A tryptophan on a short helix marks this site on a bacterial repressor protein from the Terrabacteria group, with neighbouring arginines in the loop that follows. The binder is an antibody Fv.

Target sequence: MAKSSTNVNFKLQSLRKEKNMSYESVAKEVGICKAYYWQIENGNRRLYYDLALKIANVFKLKPDELFYEYYK

Starting design: VH: QVQLVQSGAEVKKPGASVKVSCKAFGYTFTSYDIHWVRQAPGQGLEWVGWIYPLDGITNYAQKFQGRVTMTRDTSISTAYMELSRLRSDDTAVYYCARDTPATSGFDIWGQGTMVTVSS VL: DIQMTQSPSSVSASVGDRVTIACRASESIHMNLNWYQQRPGKAPQLLIYAADDLESGVPSRFSGSGSGTDFTLTINSLQPEDFATYYCQQAYSEYLTFGGGTKLEIK

Computed backbone of the complex, before any changes:
């Protein structure tokens, strides 16, 4: 029986897919590896504010516009 | 220049506790998780847990819950792992290692600390 | 906990050979797989992260592949300094686990 809990940040995923970006390309822009970025998008890792700023900037958003609803 | 330096070998009796230190050099200690990994003689690697030095939050492998405590002293860039109620099968080399978002792996390891538990 | 199974447990090979080492996860870990090299008496060293990315300073004869549950470390043109034990490690779960190791002996 697979674990049923999912923590995908669907807004982040949609923004990335809309820009036709891979995990690797977003990760490269923010200075992390693709596995680490995957973990952020899928809720497997704590998101520190400095990284939240960098990721939001890739999509020309403020951190709250991208992350507030996910982490509230 | 970036390195982790651990305290020296320890010999303990069953039932005692051991506290191993891990001092960081050449990077911002508070910015990266410190993991502890052990290796019994002739055996593989076993993850013990991690600590985030900035806020002191920890996560321990289920096997060690209730026996391990990880702490840090940010003023001297040092992480600690204390294992209590020691038994002979805790005999191992204990490593500290840095986790980094750049790799999501352990890119810097301490030299290891041998802990021997014998009666 | 996610079990990581390595095979073979040991392998003996000659300088210049191509060697492959397998690692299987008990459930999907996507690309969250690291490889380490441990020389006798030394701490492990990171070789490969995120399944297929080489750590800085690692020779290009090392490569990683795989995703999901099945992963491979390949050493092309084996060198004498590659005598070591190799470990895979999943970085997916809240609780990290290593494979049992593969000892590479050079003849």
């Amino acid at each position: 029986m697979a674990k049923s809990s999912t923590n995908v940040n669907f807004k982040l995923q949609s923004l990335r897919k809309e820009k036709n970006m891979s995990y690797e390309s977003v990760a490269k822009e923010v200075g992390i590896c693709k596995a680490y970025y995957w973990q952020i998008e899928n809720g497997n890792r704590r998101l520190y504010y400095d990284l939240a700023l960098k990721i939001a900037n890739v999509f020309k958003l403020k951190p709250d516009e991208l992350f507030y609803e996910y982490y509230k | 220049q970036v390195q982790l330096v651990q305290s020296g070998a320890e010999v303990k009796k069953p039932g005692a506790s051991v506290k191993v230190s891990c001092k960081a050099f050449g990077y911002t200690f508070t910015s990266y998780d410190i993991h502890w990994v052990r290796q019994a003689p002739g055996q593989g690697l076993e993850w013990v847990g991690w600590i985030y030095p900035l806020d002191g939050i920890t996560n321990y492998a289920q096997k060690f819950q209730g026996r391990v405590t990880m702490t840090r002293d940010t003023s001297i860039s040092t992480a600690y792992m204390e294992l209590s109620r020691l038994r002979s099968d805790d005999t191992a080399v204990y490593y500290c290692a840095r986790d980094t978002p750049a790799t999501s792996g352990f890119d810097i390891w301490g030299q290891g600390t041998m802990v021997t538990v014998s009666s | 906990d996610i079990q990581m199974t390595q095979s073979p447990s040991s392998v003996s090979a000659s300088v210049g050979d191509r060697v492959t080492i397998a690692c299987r996860a008990s459930e999907s870990i996507h690309m969250n797989l690291n490889w380490y090299q441990q020389r006798p008496g030394k701490a492990p060293q990171l070789l490969i992260y995120a399944a297929d990315d080489l750590e800085s300073g690692v020779p290009s004869r090392f490569s990683g592949s795989g995703s999901g549950t099945d992963f491979t470390l390949t050493i092309n043109s084996l060198q004498p300094e590659d005598f070591a034990t190799y470990y895979c490690q999943q970085a997916y779960s809240e609780y990290l686990t290593f494979g049992g190791g593969t000892k590479l002996e050079i003849k």

Every structure and outcome here comes from prediction, not from measurement. Binder residues are marked VH or VL, unmarked residues belong to the target, and numbering runs sequentially along each chain. Each round alters the template, meaning the best design so far.

VH D55, in CDR-H2, forms a salt bridge with R46. Would you keep VH D55A or drop it? Either way, predicted binding hardly shifts, so the template stands. Alanine makes no lasting contact, which suggests that this bridge adds little.

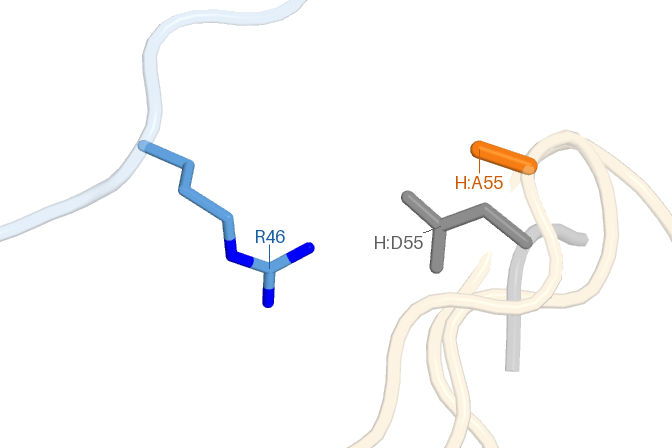
VH D55A beside R46, with the old side chain gray, the new one orange and target residues blue. The close-ups each come from a single predicted structure, whose polar contacts are dashed; the description keeps to bonds found in a majority of the models.

VH D33 in CDR-H1 grazes R45 and Y48, while VL D52 in CDR-L2 pairs with K34. Do VH D33L and VL D52Q affect binding? They seem to: predicted binding weakens sharply. The model finds no reliable placement for this variant, though removing acids beside basic target residues is a plausible cause.

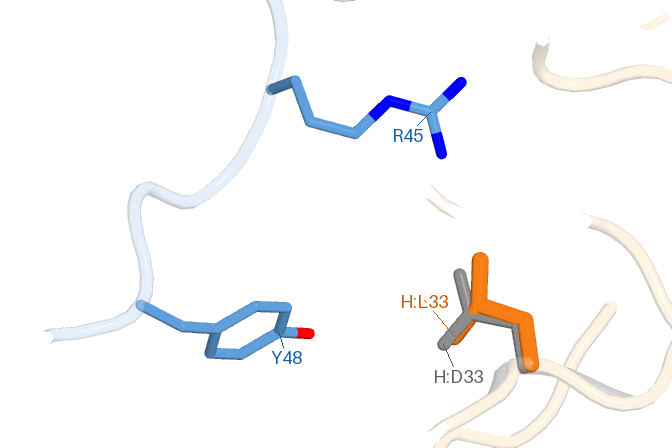
VH D33L, overlaid on the earlier pose, with R45 and Y48.

VH D99 in CDR-H3 forms a salt bridge with R45, and VL N32 in CDR-L1 hydrogen-bonds to Q39. If the template acquires VH D99E and VL N32S, which way does binding move? Upward, by prediction, and both are carried forward. Glutamate keeps the bridge, serine only brushes A35 and Q39, and the VL Y92 backbone gains a bond to Q39. Longer reach or reduced crowding could be responsible.

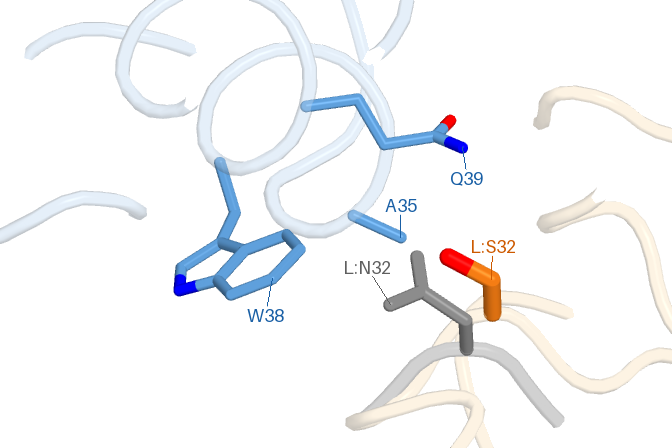
VL N32S with A35, W38 and Q39.

VH T103 in CDR-H3 skims C33, and VL E94 in CDR-L3 has no regular partner. Are VH T103M and VL E94G predicted to strengthen or weaken binding? To weaken it. Methionine still skims C33, glycine engages nothing, and VL A50 gains packing on C33. These contacts do not explain the loss.

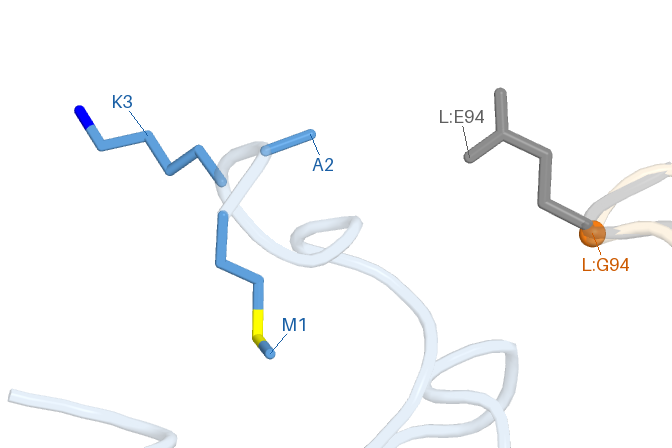
VL E94G with the target's M1, A2 and K3.

VH P101 in CDR-H3 rests against I32 and Y36, its backbone bonded to that of C33. Would you keep VH P101V together with VL E94A, at that unpartnered glutamate? Drop them; predicted binding suffers. Valine retains proline's contacts and adds Y48, and alanine reaches M1, but VL Y92 loses its backbone bond to N44. Proline's rigidity may matter more than extra contact.

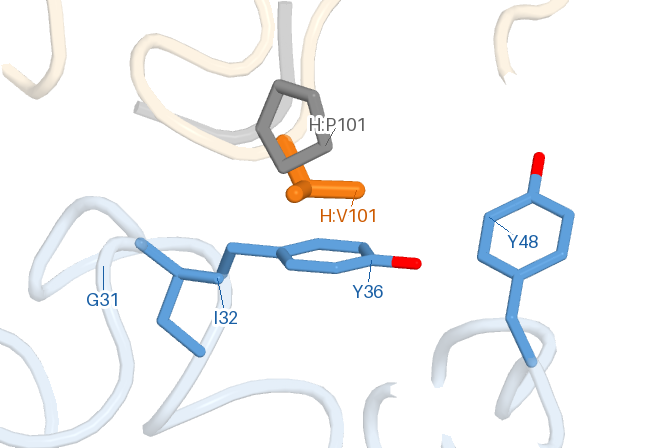
VH P101V with G31, I32, Y36 and Y48.

VH Y52 in CDR-H2 leans on Y48, and VH E99 pairs with R45. Do VH Y52F and VH E99A make a difference? Apparently so: modelled binding weakens. Neither new residue holds a contact, and VH P101 slips off I32. The combined loss of contact probably matters, but neither substitution can be singled out.

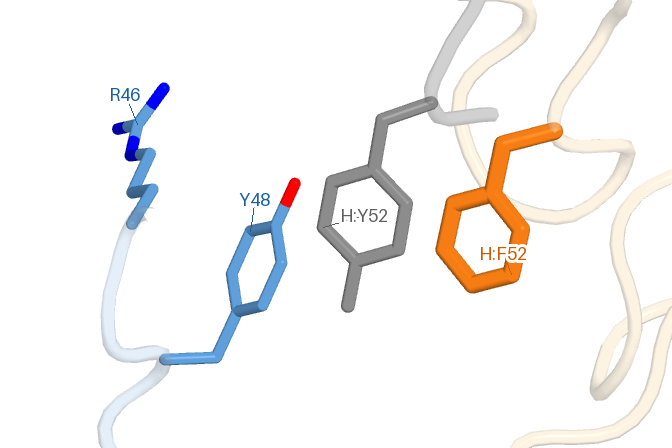
VH Y52F with R46 and Y48.

VH I57 in CDR-H2 grazes R46, and VH S104 in CDR-H3 hydrogen-bonds to R45. Where would VH I57K and VH S104A take binding? Upward, the prediction says, and both join the template. Lysine finds no stable partner, alanine lightly meets C33, Y36 and R45, and VL A50 settles against C33. The smaller side chain at VH 104 may let the surfaces fit better.

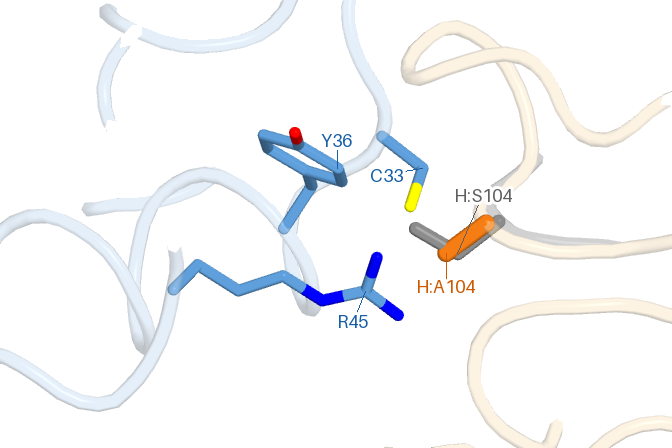
VH S104A with C33, Y36 and R45.

VL S32 brushes A35 and Q39, while VL A50 in CDR-L2 lies against C33 and K34. Should VL S32G and VL A50S strengthen or weaken binding? Neither; predicted binding stays about level, and the template is unchanged. Glycine keeps the light contacts, and the new serine gives up C33 for a bond to the A35 backbone. Gains and losses may cancel.

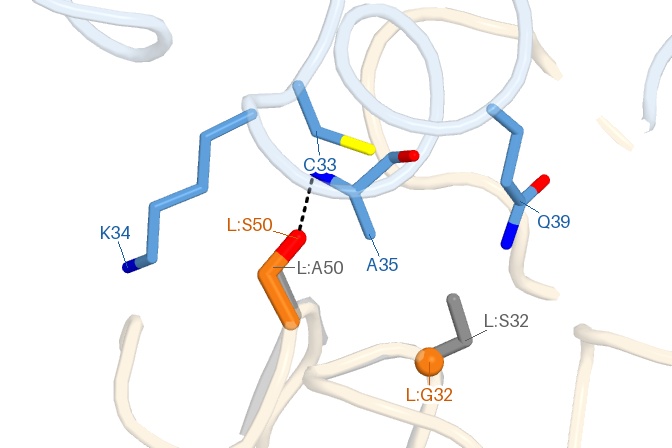
VL A50S and VL S32G with C33, K34, A35 and Q39.

VH E99 still pairs with R45. Would you keep VH E99W or drop it? Either would do: computed binding is about the same, and glutamate stays. Tryptophan gives up the salt bridge and lies against Y36, so aromatic packing may compensate for the lost charge pair.

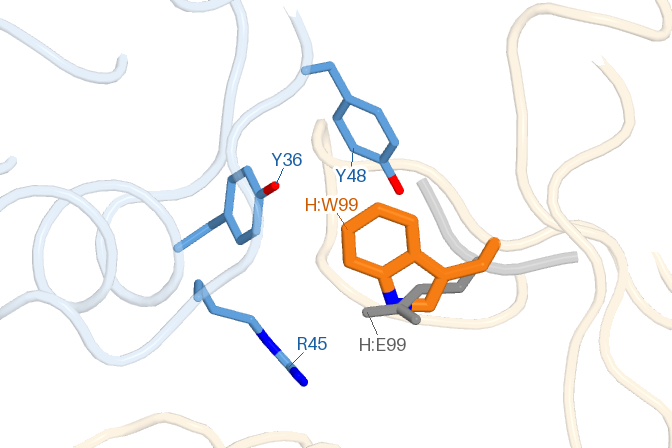
VH E99W with Y36, R45 and Y48.

VH P101 holds I32, Y36 and the C33 backbone, and VH T103 skims C33. Do VH P101Y and VH T103M affect binding? They appear to: predicted binding falls steeply. Tyrosine abandons proline's contacts to pack and hydrogen-bond with D50, while methionine takes up Y36. The added bulk probably reseats the loop.

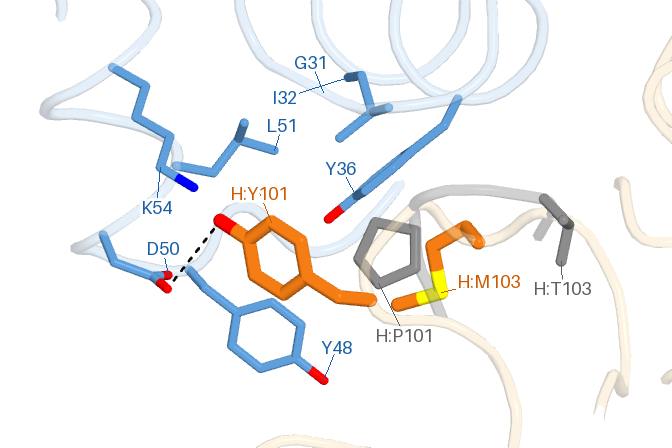
VH P101Y and VH T103M near I32, Y36 and D50, with the old binder overlaid on the new pose.

VH A104 lightly meets C33, Y36 and R45, and VL H30 in CDR-L1 rests on W38. With VH A104V and VL H30E, which way does binding move? Far downward, by prediction. Valine presses on C33 and Y36, glutamate stays on W38, and VL Y92 loses its backbone bond to Q39. Valine may crowd the interface, or an acid may suit the tryptophan poorly.

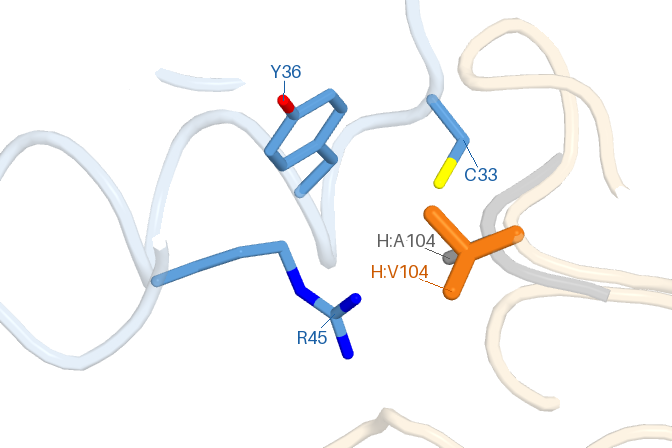
VH A104V with C33, Y36 and R45.

VL Y92 in CDR-L3 packs against W38, and its backbone bonds to Q39 and N44. Is VL Y92G predicted to strengthen or weaken binding? To strengthen it, so glycine enters the template. It keeps only the N44 bond, but VL S32 now meets W38, VL H30 reaches Y23, and VH D33 forms a salt bridge with R45. Although some contact with C33 is lost, removing the ring seems to let other residues close in.

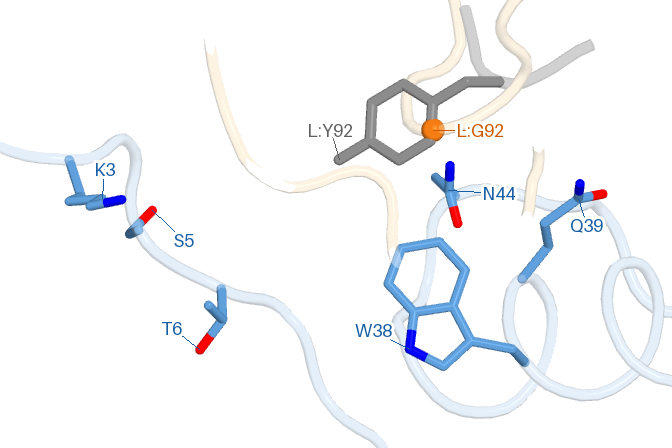
VL Y92G with W38, Q39 and N44.

VH P101 retains its hold on I32, C33 and Y36, and VH A104 now sits against Y36. Would you keep VH P101Y with VH A104I? Drop them; predicted binding suffers badly. Tyrosine keeps the packing but loses the C33 backbone bond, isoleucine spreads over C33, A35 and Y36, and VH D33 parts from R45 and Y48. The larger residues may wedge the surfaces apart.

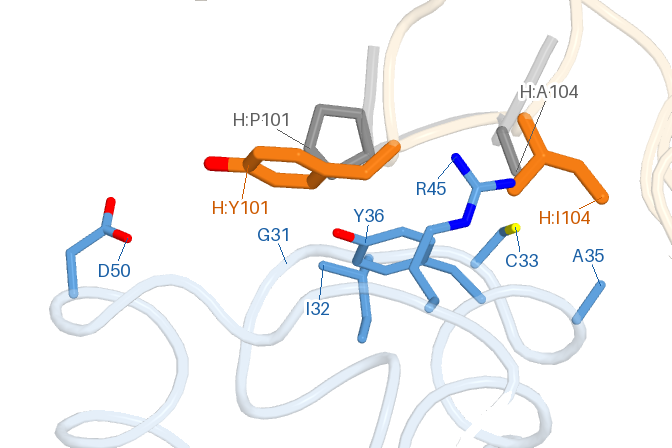
VH P101Y and VH A104I with I32, C33, A35, Y36 and R45.

VL S32 packs against W38 and hydrogen-bonds to Q39, while VH P101 sits on I32 and Y36. Do VH P101L and VL S32D change binding? It seems so: modelled binding is much weaker. Leucine adds Y48 and aspartate pairs with R45, but the binder shifts, moving VH D33 from R45 to R46 and breaking the VH D55 bridge. The new contacts probably come at the expense of the overall fit.

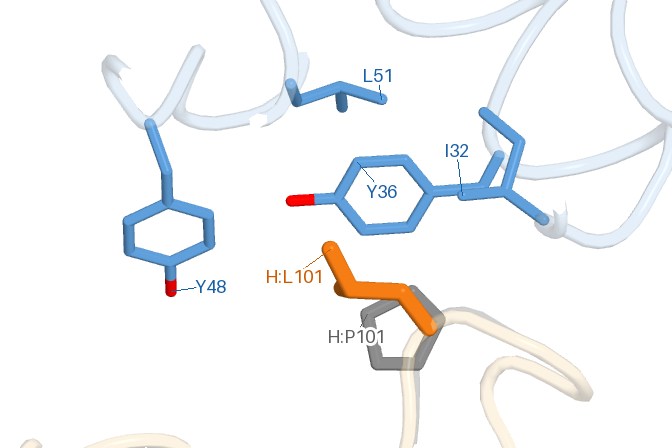
VH P101L with I32, Y36, Y48 and L51.

VL Y49, a framework residue, lies against C33. If the template acquires VL Y49N, where does binding go? Downward, in the model. Asparagine scarcely reaches C33, and VL A50 loses a backbone bond to K34. The ring likely supplies packing that a short polar side chain cannot.

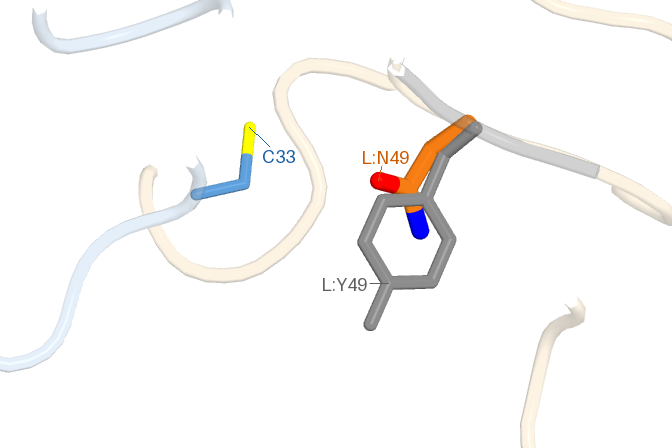
VL Y49N beside C33.

VH A104 contacts Y36, and VL S32 contacts W38 and Q39. Should VH A104S and VL S32N, which restore the starting residues, strengthen or weaken binding? They are predicted to weaken it. Serine keeps Y36 and bonds to Q39 and R45. Asparagine keeps Q39 but leaves W38, and the backbone bonds from VL A50 to K34 and VL A91 to Q39 disappear. Even modest extra bulk may disturb the fit.

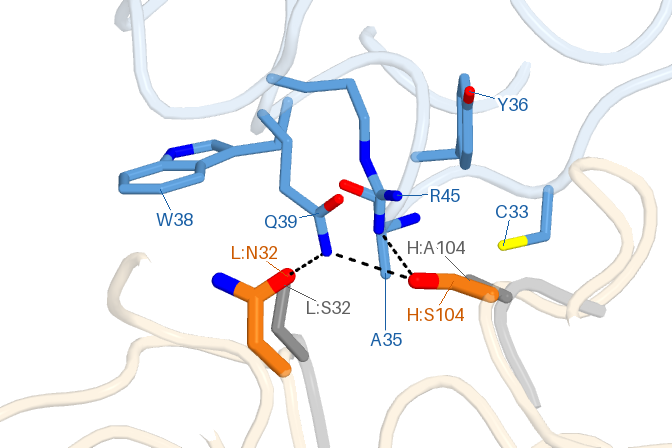
VH A104S and VL S32N with Y36, W38, Q39 and R45.

VL S32 still meets W38 and Q39, and VL D52 pairs with K34. Would you keep VL S32W with VL D52E? Drop them; predicted binding is far poorer. No dependable complex emerges, so there are no contacts to interpret. Tryptophan may be too large, though the longer acid could also contribute.

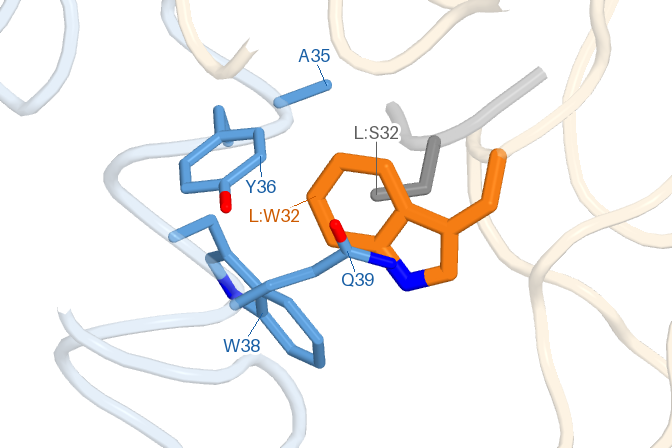
VL S32W with A35, Y36, W38 and Q39.

The best design carries VH I57K, VH D99E, VH S104A, VL N32S and VL Y92G. Its interface is confidently modelled, and it is predicted to bind far better than the start.

Final design: VH: QVQLVQSGAEVKKPGASVKVSCKAFGYTFTSYDIHWVRQAPGQGLEWVGWIYPLDGKTNYAQKFQGRVTMTRDTSISTAYMELSRLRSDDTAVYYCARETPATAGFDIWGQGTMVTVSS VL: DIQMTQSPSSVSASVGDRVTIACRASESIHMSLNWYQQRPGKAPQLLIYAADDLESGVPSRFSGSGSGTDFTLTINSLQPEDFATYYCQQAGSEYLTFGGGTKLEIK

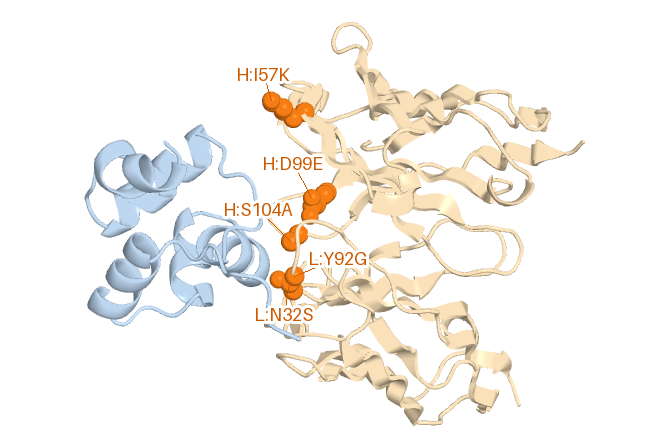
The final complex, with the target pale blue, the binder pale orange and side chains that differ from the start as orange spheres.

The predictions favor a binder that meets this target's basic residues with acids: VH D33 and VH E99 at R45, and VL D52 and VL D53 at K34. Not every bridge is essential, since VH 55 tolerates alanine and VH 99 tolerates tryptophan. Packing comes from proline at VH 101 against I32 and Y36, and from rings at VL 49 against C33, VH 52 against Y48, and VL 30 against Y23 and W38.

Between these contacts, the predictions favor small residues: alanine at VH 104, serine or glycine at VL 32, and glycine at VL 92. They also favor intact backbone bonds from VH P101 to C33 and from CDR-L3 to N44. Avoid trading the VL Y49 ring for a short polar side chain, and avoid added bulk at VH 101, VH 104 and VL 32, although the evidence at those positions comes from paired substitutions. On this surface, room for a close fit appears to count for more than extra side-chain contacts.